The target is the YjbR protein from Clostridia.

Target sequence: MKTEDIKAYCQSKNRAYEDHPFGDIPVCYKLNGKIFAQIYPLEEDRKITLKCSRDAGDFYRQVYPGIVVRGYHCPPVQQPFWNTVYHDRLPDEELLNMIDHAYEQVLHSFSRKVQKELETEPSETEEEECSDLEKKKRKKN

Starting minibinder sequence: GKPPEELTSAERVKAHDRVEAILAGGSERSLYLLAIYEKLYGAAVAASPDPDDEETLFKIHNKTLDDVWAIILAQ

The predicted pose of the binder on its target:
Amino acid sequence: MKTEDIKAYCQSKNRAYEDHPFGDIPVCYKLNGKIFAQIYPLEEDRKITLKCSRDAGDFYRQVYPGIVVRGYHCPPVQQPFWNTVYHDRLPDEELLNMIDHAYEQVLHSFSRKVQKELETEPSETEEEECSDLEKKKRKKN
Amino acid sequence: GKPPEELTSAERVKAHDRVEAILAGGSERSLYLLAIYEKLYGAAVAASPDPDDEETLFKIHNKTLDDVWAIILAQ
């Protein structure tokens, strides 16, 4: 998948937004202040670092050795919960599944109260919720 | 190479990759640099007002890699 397609997919997640807490690279995608994806659009070394559960992270590294590796320069406490993915050597469907997993890990890290609030409040990604005329339709459905 | 303050974002990622490879190497030099990394990282975490915040810990980690890169360049 191209970098712009990966960005679009991350942006399509409910309430997801782009941020740059570390400078131009990586490009980060967040849910409610927490990062789920870190995109490295390096022309000859394209990769994405993704949040994961300990068990899923171990599984992905076993199935895709050398393609899915332990997270890019993660602090020791976070190391079990991040993988770096060389997505040019990975089936696109598997990449999308890993992004979905990353988003869900961050979502479920919040309290149930916060999760419910995220489900009922408008996302900051207004362009994906359609024009102003259609916002109420999507929230009810 | 360039010192950390002169690196572009892409160059900084490459420099950090090189530092990580060296720290994992297992040589006497690698073990020496790893000990410096651990000391600097630990001190920065202890001094942080938000030592449990994930983004803060990533920033401290990145800054510590910059410091080790600068030491590598100075040798």
């Amino acid at each position: 998948m191209k970098t712009e397609d990966i960005k679009a997919y991350c942006q399509s997640k409910n309430r997801a937004y782009e941020d740059h807490p570390f400078g131009d690279i990586p490009v980060c995608y967040k849910l409610n202040g927490k990062i789920f994806a870190q995109i490295y659009p390096l022309e000859e070394d394209r990769k994405i670092t993704l949040k994961c559960s300990r068990d899923a992270g171990d599984f992905y590294r076993q199935v895709y050795p050398g393609i899915v590796v332990r997270g890019y320069h993660c602090p020791p406490v976070q190391q079990p919960f991040w993988n770096t993915v060389y997505h040019d050597r990975l089936p696109d469907e598997e990449l999308l599944n890993m992004i979905d997993h990353a988003y869900e890990q961050v979502l479920h890290s919040f309290s149930r109260k916060v999760q419910k609030e995220l489900e009922t409040e408008p996302s900051e990604t207004e362009e994906e919720e359609c024009s102003d005329l259609e916002k109420k339709k999507r929230k009810k459905n | 190479g360039k010192p950390p303050e002169e690196l572009t974002s892409a160059e900084r990622v490459k420099a950090h990759d090189r530092v990580e490879a060296i720290l994992a190497g297992g040589s006497e030099r690698s073990l020496y640099l790893l000990a410096i990394y651990e000391k600097l990282y630990g001190a920065a975490v202890a001094a942080s007002p938000d030592p449990d915040d994930e983004e803060t810990l990533f920033k401290i980690h990145n800054k510590t890699l910059d410091d080790v890169w600068a030491i590598i360049l100075a040798q």

All structures and changes in binding described here are computed predictions, not laboratory measurements.

## Variant 1: Glu55Lys

Glu55, in binder helix 3, rests against target Pro21 and Phe22 and forms a salt bridge with target Lys30. Glu55Lys is predicted to be strongly affinity-reducing. The lysine keeps only the Pro21 contact and brings a positive charge near Lys30, probably turning attraction into repulsion. The starting design remains the baseline.

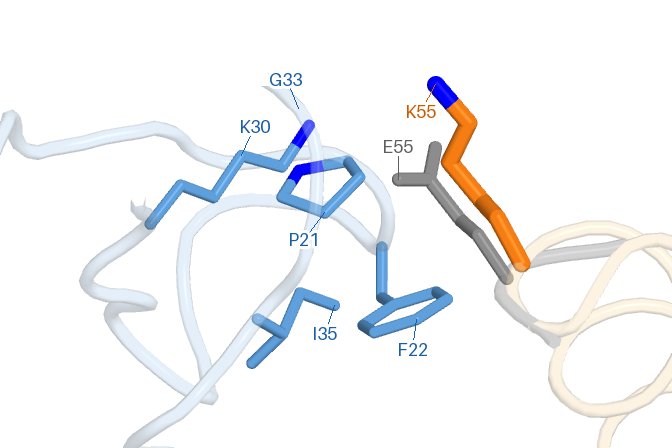
Glu55Lys, with the old side chain in gray, the new one in orange and target residues, including Pro21, Phe22 and Lys30, in blue. Dashes in these pictures mark polar contacts in a single prediction; some don't hold up in repeat predictions, and the text doesn't count them.

## Variant 2: Leu65Gln

Leu65, in binder helix 3, only grazes target His73. As modelled, Leu65Gln renders the binder about as sticky toward the target as before, and it is not kept. The glutamine hydrogen-bonds to His73, a gain that may simply offset the bonds it gives up with water.

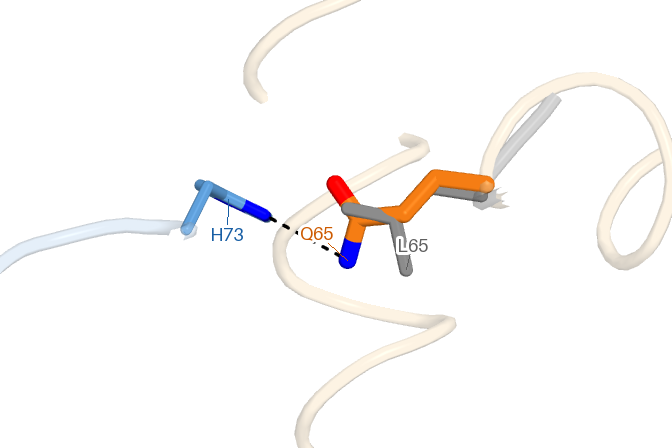
Leu65Gln beside target His73.

## Variant 3: Tyr41Leu

Tyr41, in binder helix 2, lies against target Pro75 and Pro76. Tyr41Leu appears to have little effect on predicted binding, so tyrosine stays. Leucine touches only Pro76, which suggests that this position's contact with Pro75 is dispensable.

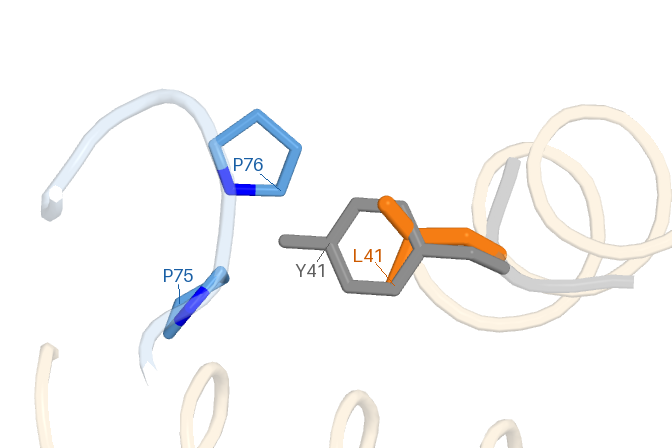
Tyr41Leu with target Pro75 and Pro76.

## Variant 4: Lys59Tyr

Lys59, in binder helix 3, contacts target Pro21 and Phe22. Lys59Tyr is computed to be roughly affinity-neutral and is not adopted. The tyrosine keeps Phe22 but loses Pro21, and its aromatic ring seems to offer no advantage over the hydrocarbon stem of lysine.

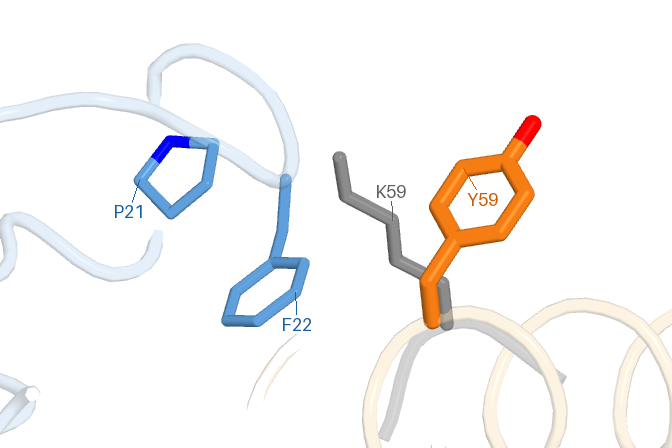
Lys59Tyr with target Pro21 and Phe22.

## Variant 5: His16Tyr

His16, in binder helix 1, sits against target His73. In the prediction, His16Tyr renders the binder stickier toward the target, and this variant becomes the baseline. Tyrosine keeps the His73 contact and binder Val13 gains one, while binder Asp17 stops touching target Tyr72. The larger ring may help the helix fit more snugly around His73.

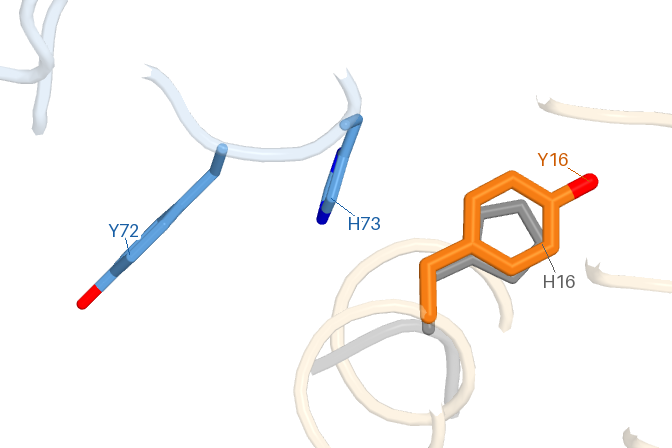
His16Tyr beside target Tyr72 and His73.

## Variant 6: Glu20Lys

Glu20, in binder helix 1, touches target His73 and hydrogen-bonds to its backbone. Glu20Lys appears to impair predicted binding and is discarded. Lysine still touches His73 but lacks the backbone bond. Binder Asp17 also loses its bonds to target Lys47 and His73, as it and binder Val13 engage target Tyr72. Weaker polar anchoring around His73 is a plausible cause.

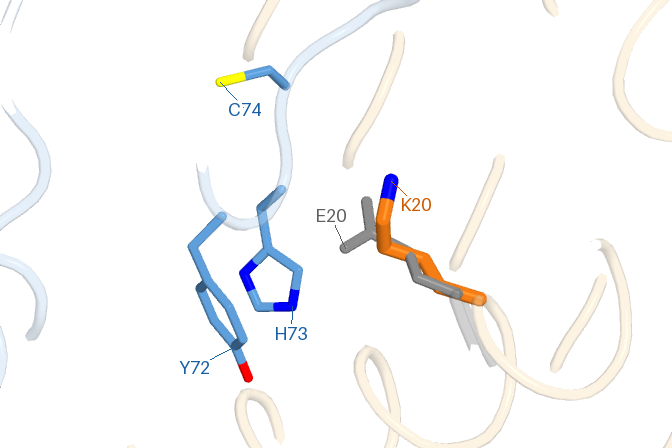
Glu20Lys with target Tyr72, His73 and Cys74.

## Variant 7: Ser9Leu

Ser9, in binder helix 1, contacts target Ile25. Ser9Leu is predicted to be strongly affinity-reducing, so serine stays. Leucine reaches target Asp24 as well as Ile25, but binder Tyr41 and Leu57 lose contact with target Pro76 and Pro75, respectively. Extra bulk here may tilt the binder and loosen other parts of the interface.

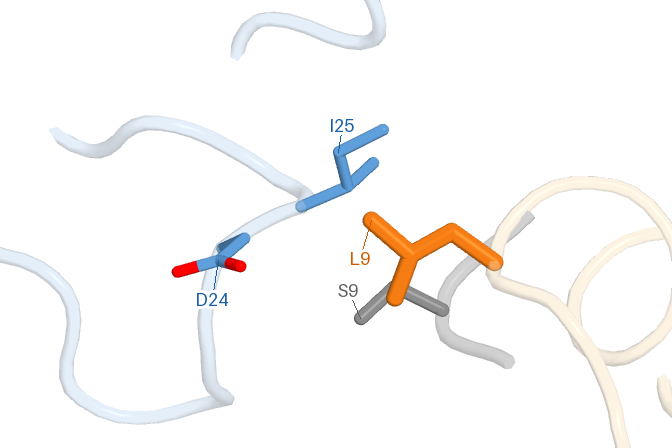
Ser9Leu beside target Asp24 and Ile25.

## Variant 8: Glu55Trp

Binder Glu55 pairs with target Lys30 while lying against target Pro21 and Phe22. As modelled, Glu55Trp renders the binder far less sticky, and the baseline is unchanged. Tryptophan keeps both nonpolar contacts and adds target Ile35, and a few new contacts form elsewhere. These apparently cannot make up for the lost salt bridge.

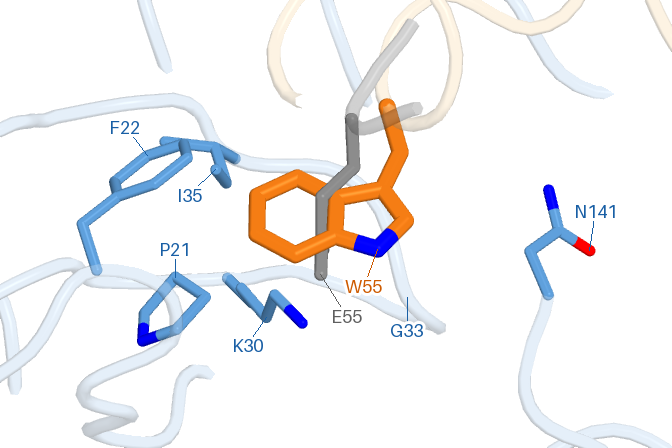
Glu55Trp among target residues including Pro21, Phe22, Lys30 and Ile35.

## Variant 9: Glu20Pro

Binder Glu20 meets target His73 through packing and a hydrogen bond to its backbone. Glu20Pro appears to impair predicted binding severely and is rejected. Proline makes no consistent target contact, and binder Val13 and Asp17 trade their His73 contacts for target Tyr72. Lacking a backbone amide hydrogen, proline may also distort helix 1, which would explain why it fares worse than lysine.

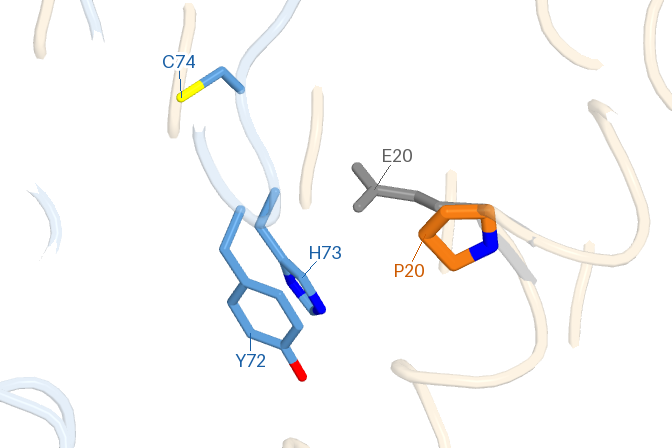
Glu20Pro with target Tyr72, His73 and Cys74.

## Variant 10: Leu57Met

Leu57, in binder helix 3, rests on target Pro75. Leu57Met is computed to be essentially affinity-neutral and is not carried forward. Methionine makes the same contact, so these similarly sized hydrophobic side chains seem interchangeable here.

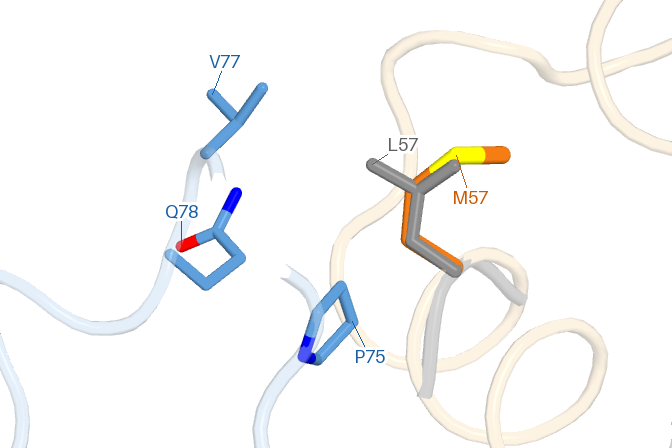
Leu57Met near target Pro75, Val77 and Gln78.

## Variant 11: Glu54Tyr

Glu54, in binder helix 3, forms a salt bridge with target Lys51, touches target Gln78 and Trp82, and hydrogen-bonds to the latter. In the prediction, Glu54Tyr leaves the binder about equally sticky, and it is not kept. Tyrosine contacts all three residues plus target Lys34 and Ile35, and bonds to the Ile35 backbone. The broader packing may balance the polar interactions lost here and at binder Asp17 and Glu20.

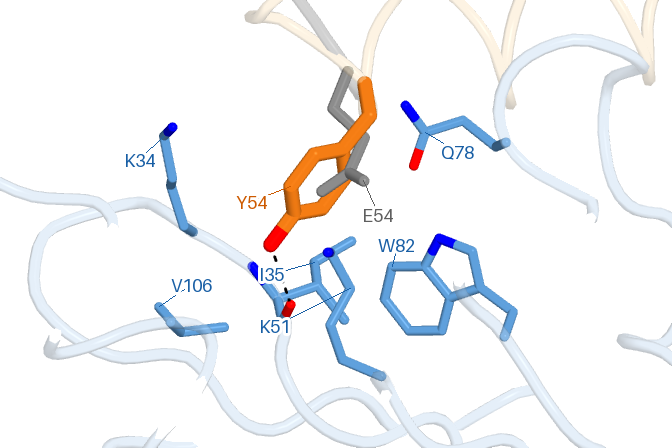
Glu54Tyr among target residues including Lys34, Ile35, Lys51, Gln78 and Trp82.

## Variant 12: Glu55Asp

Glu55Asp shortens by one carbon the binder side chain that spans target Pro21, Phe22 and Lys30. The mutation appears to impair predicted binding severely and is discarded. Aspartate preserves the Lys30 salt bridge but leaves Pro21 and Phe22 and sits near the negative charge of target Asp19. Binder Glu54 also loses its hydrogen bond to target Trp82. Charge alone seems insufficient without the reach of glutamate.

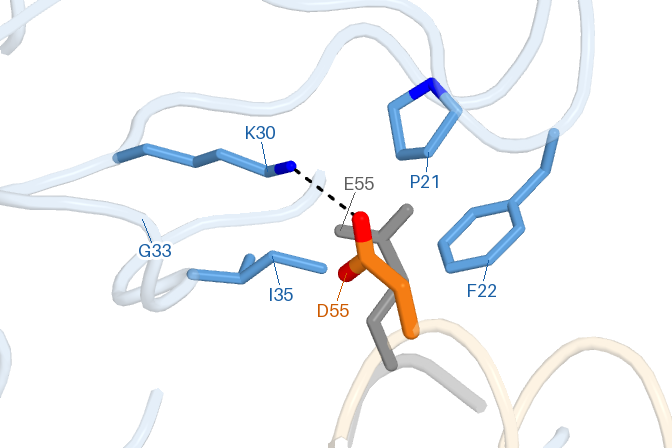
Glu55Asp near target Pro21, Phe22 and Lys30.

## Variant 13: Glu55Arg

Glu55Arg puts a long, basic side chain where the binder's glutamate meets target Pro21, Phe22 and Lys30. It is predicted to be strongly affinity-reducing, so glutamate stays. Arginine touches Pro21, loses Phe22 and places its charge near Lys30, while binder Glu54 loses target Gln78 and Trp82. Repulsion probably unsettles this end of helix 3.

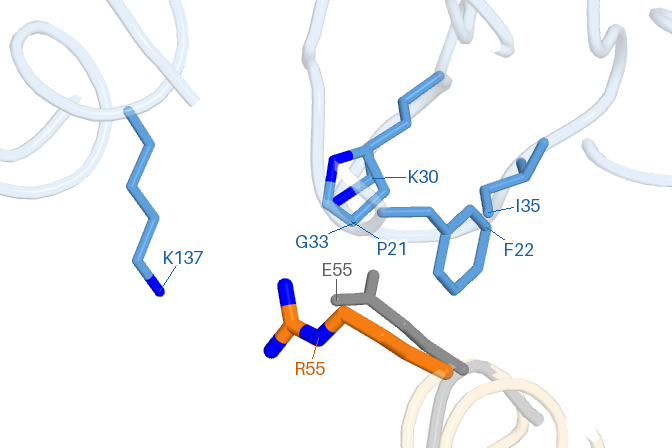
Glu55Arg near target Pro21, Phe22 and Lys30.

## Variant 14: Glu54Gln

Binder Glu54 engages target Lys51, Gln78 and Trp82, and Glu54Gln swaps its carboxylate for a neutral amide. As modelled, the mutation renders the binder far less sticky, and it is rejected. No reliable binding arrangement emerges, so contacts cannot explain the result. Loss of charge alone is an unlikely cause, since uncharged tyrosine is tolerated.

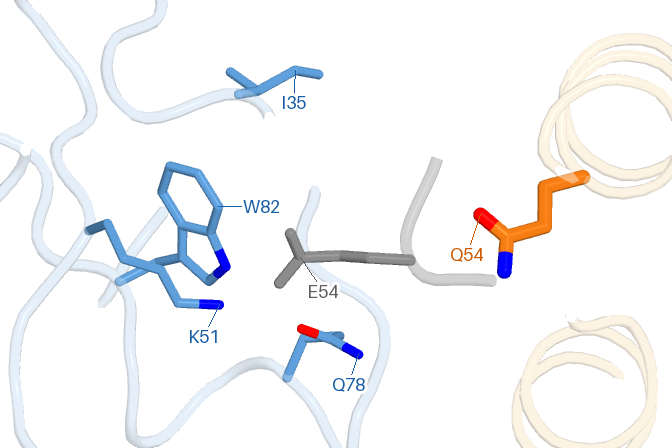
Glu54Gln superimposed on the baseline's pose, with target Ile35, Lys51, Gln78 and Trp82.

## Variant 15: His61Ser

His61, in binder helix 3, lies across target His73, Cys74 and Pro75. His61Ser appears to impair predicted binding and is not adopted. Serine reaches only Pro75, and binder Val13 also loses His73. The small side chain probably covers too little of this target loop.

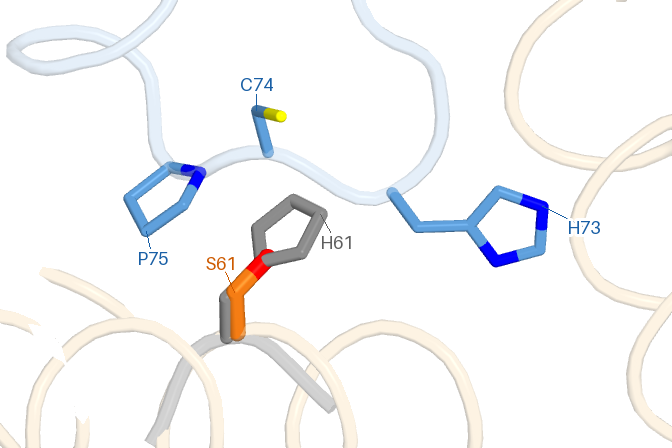
His61Ser with target His73, Cys74 and Pro75.

## Variant 16: Ala10Glu

Ala10, in binder helix 1, has only marginal contact with target Ile25 and Leu42. Ala10Glu is computed to be roughly affinity-neutral, so alanine stays. Glutamate lies against Leu42 but finds no charged partner, consistent with a peripheral position that contributes little.

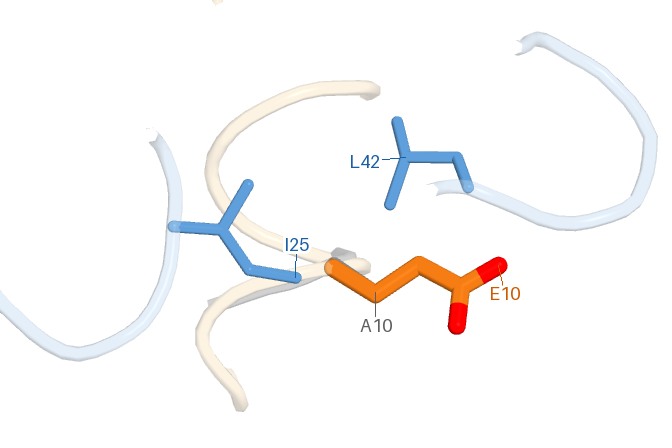
Ala10Glu beside target Ile25 and Leu42.

## Variant 17: Glu54Ala

Glu54Ala trims the binder side chain that bonds to target Lys51 and Trp82 and touches target Gln78. In the prediction, it renders the binder stickier, and it joins His16Tyr in the baseline. Alanine gives up both polar bonds but still contacts Gln78 and Trp82. Binder Ser9 and Asp17 gain hydrogen bonds to the target's Asp24 backbone and Tyr72, respectively, while several helix 1 contacts lapse, including the Glu20 bond to the target's His73 backbone. A compact, helix-favoring residue may let the binder settle better, although these mixed changes do not establish a cause.

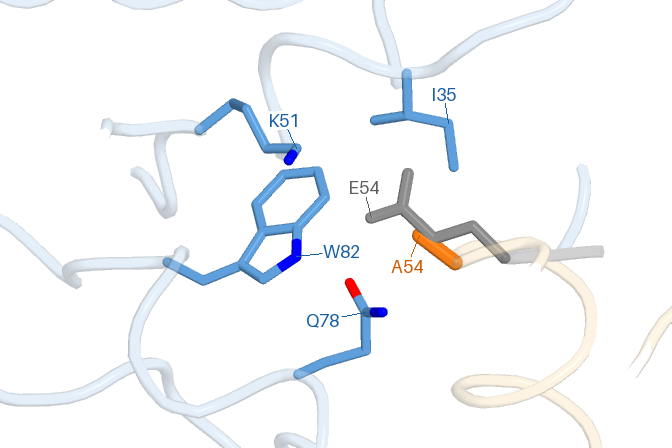
Glu54Ala with target Ile35, Lys51, Gln78 and Trp82.

## Variant 18: Lys59Met

Binder Lys59 lies along target Pro21 and Phe22. Lys59Met appears to have little effect on predicted binding and is not kept. Methionine preserves both contacts, suggesting that this site uses the nonpolar length of the side chain and does not need its charge.

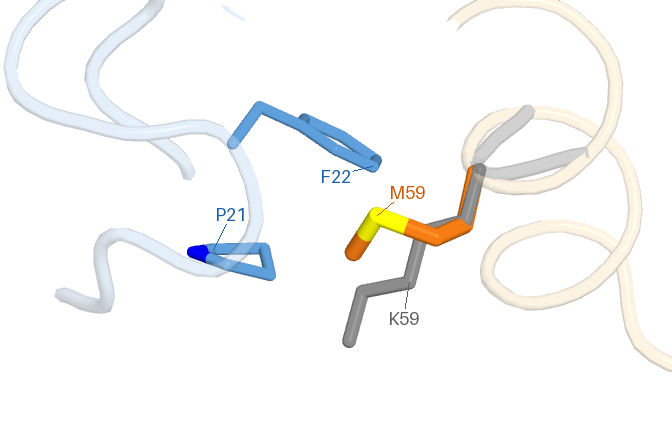
Lys59Met beside target Pro21 and Phe22.

## Final design

The best design carries His16Tyr and Glu54Ala. It is predicted to bind far better than the starting design, and its interface is modelled with confidence.

Final sequence: GKPPEELTSAERVKAYDRVEAILAGGSERSLYLLAIYEKLYGAAVAASPDPDDAETLFKIHNKTLDDVWAIILAQ

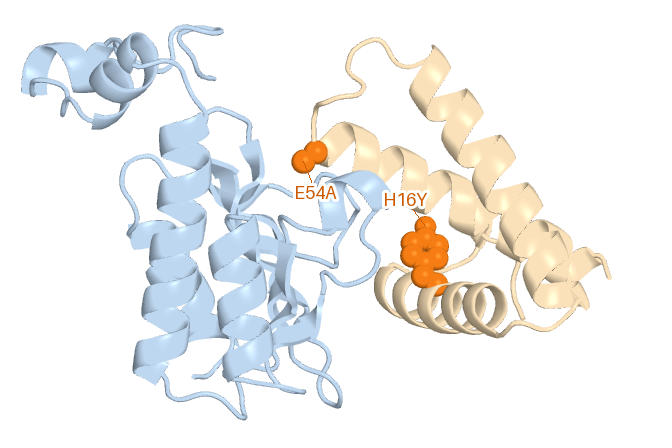
The final complex, with the target in pale blue, the binder in pale orange and the His16Tyr and Glu54Ala side chains as orange spheres.

## What the predictions favor

In binder helix 3, the predictions favor glutamate at position 55, the only residue tried that both pairs with target Lys30 and covers target Pro21 and Phe22. Histidine at 61 is preferred to serine, likely because it spans target His73 to Pro75. Alanine does best at 54, against target Gln78 and Trp82, where a salt bridge is unnecessary. Binder Phe58 contacts target Phe22, Cys74, Pro75 and Trp82 and looks central, but is untested.

In binder helix 1, the predictions favor Tyr16 and Glu20 against target His73, and a small residue such as serine at 9, beside target Asp24 and Ile25. Binder positions 10, 41, 57, 59 and 65 tolerate the mutations tried without benefiting.

The binder changes to avoid are any of the tested departures from glutamate at 55, lysine or proline at 20, leucine at 9, serine at 61 and glutamine at 54. Additional contacts alone do not ensure better predicted binding.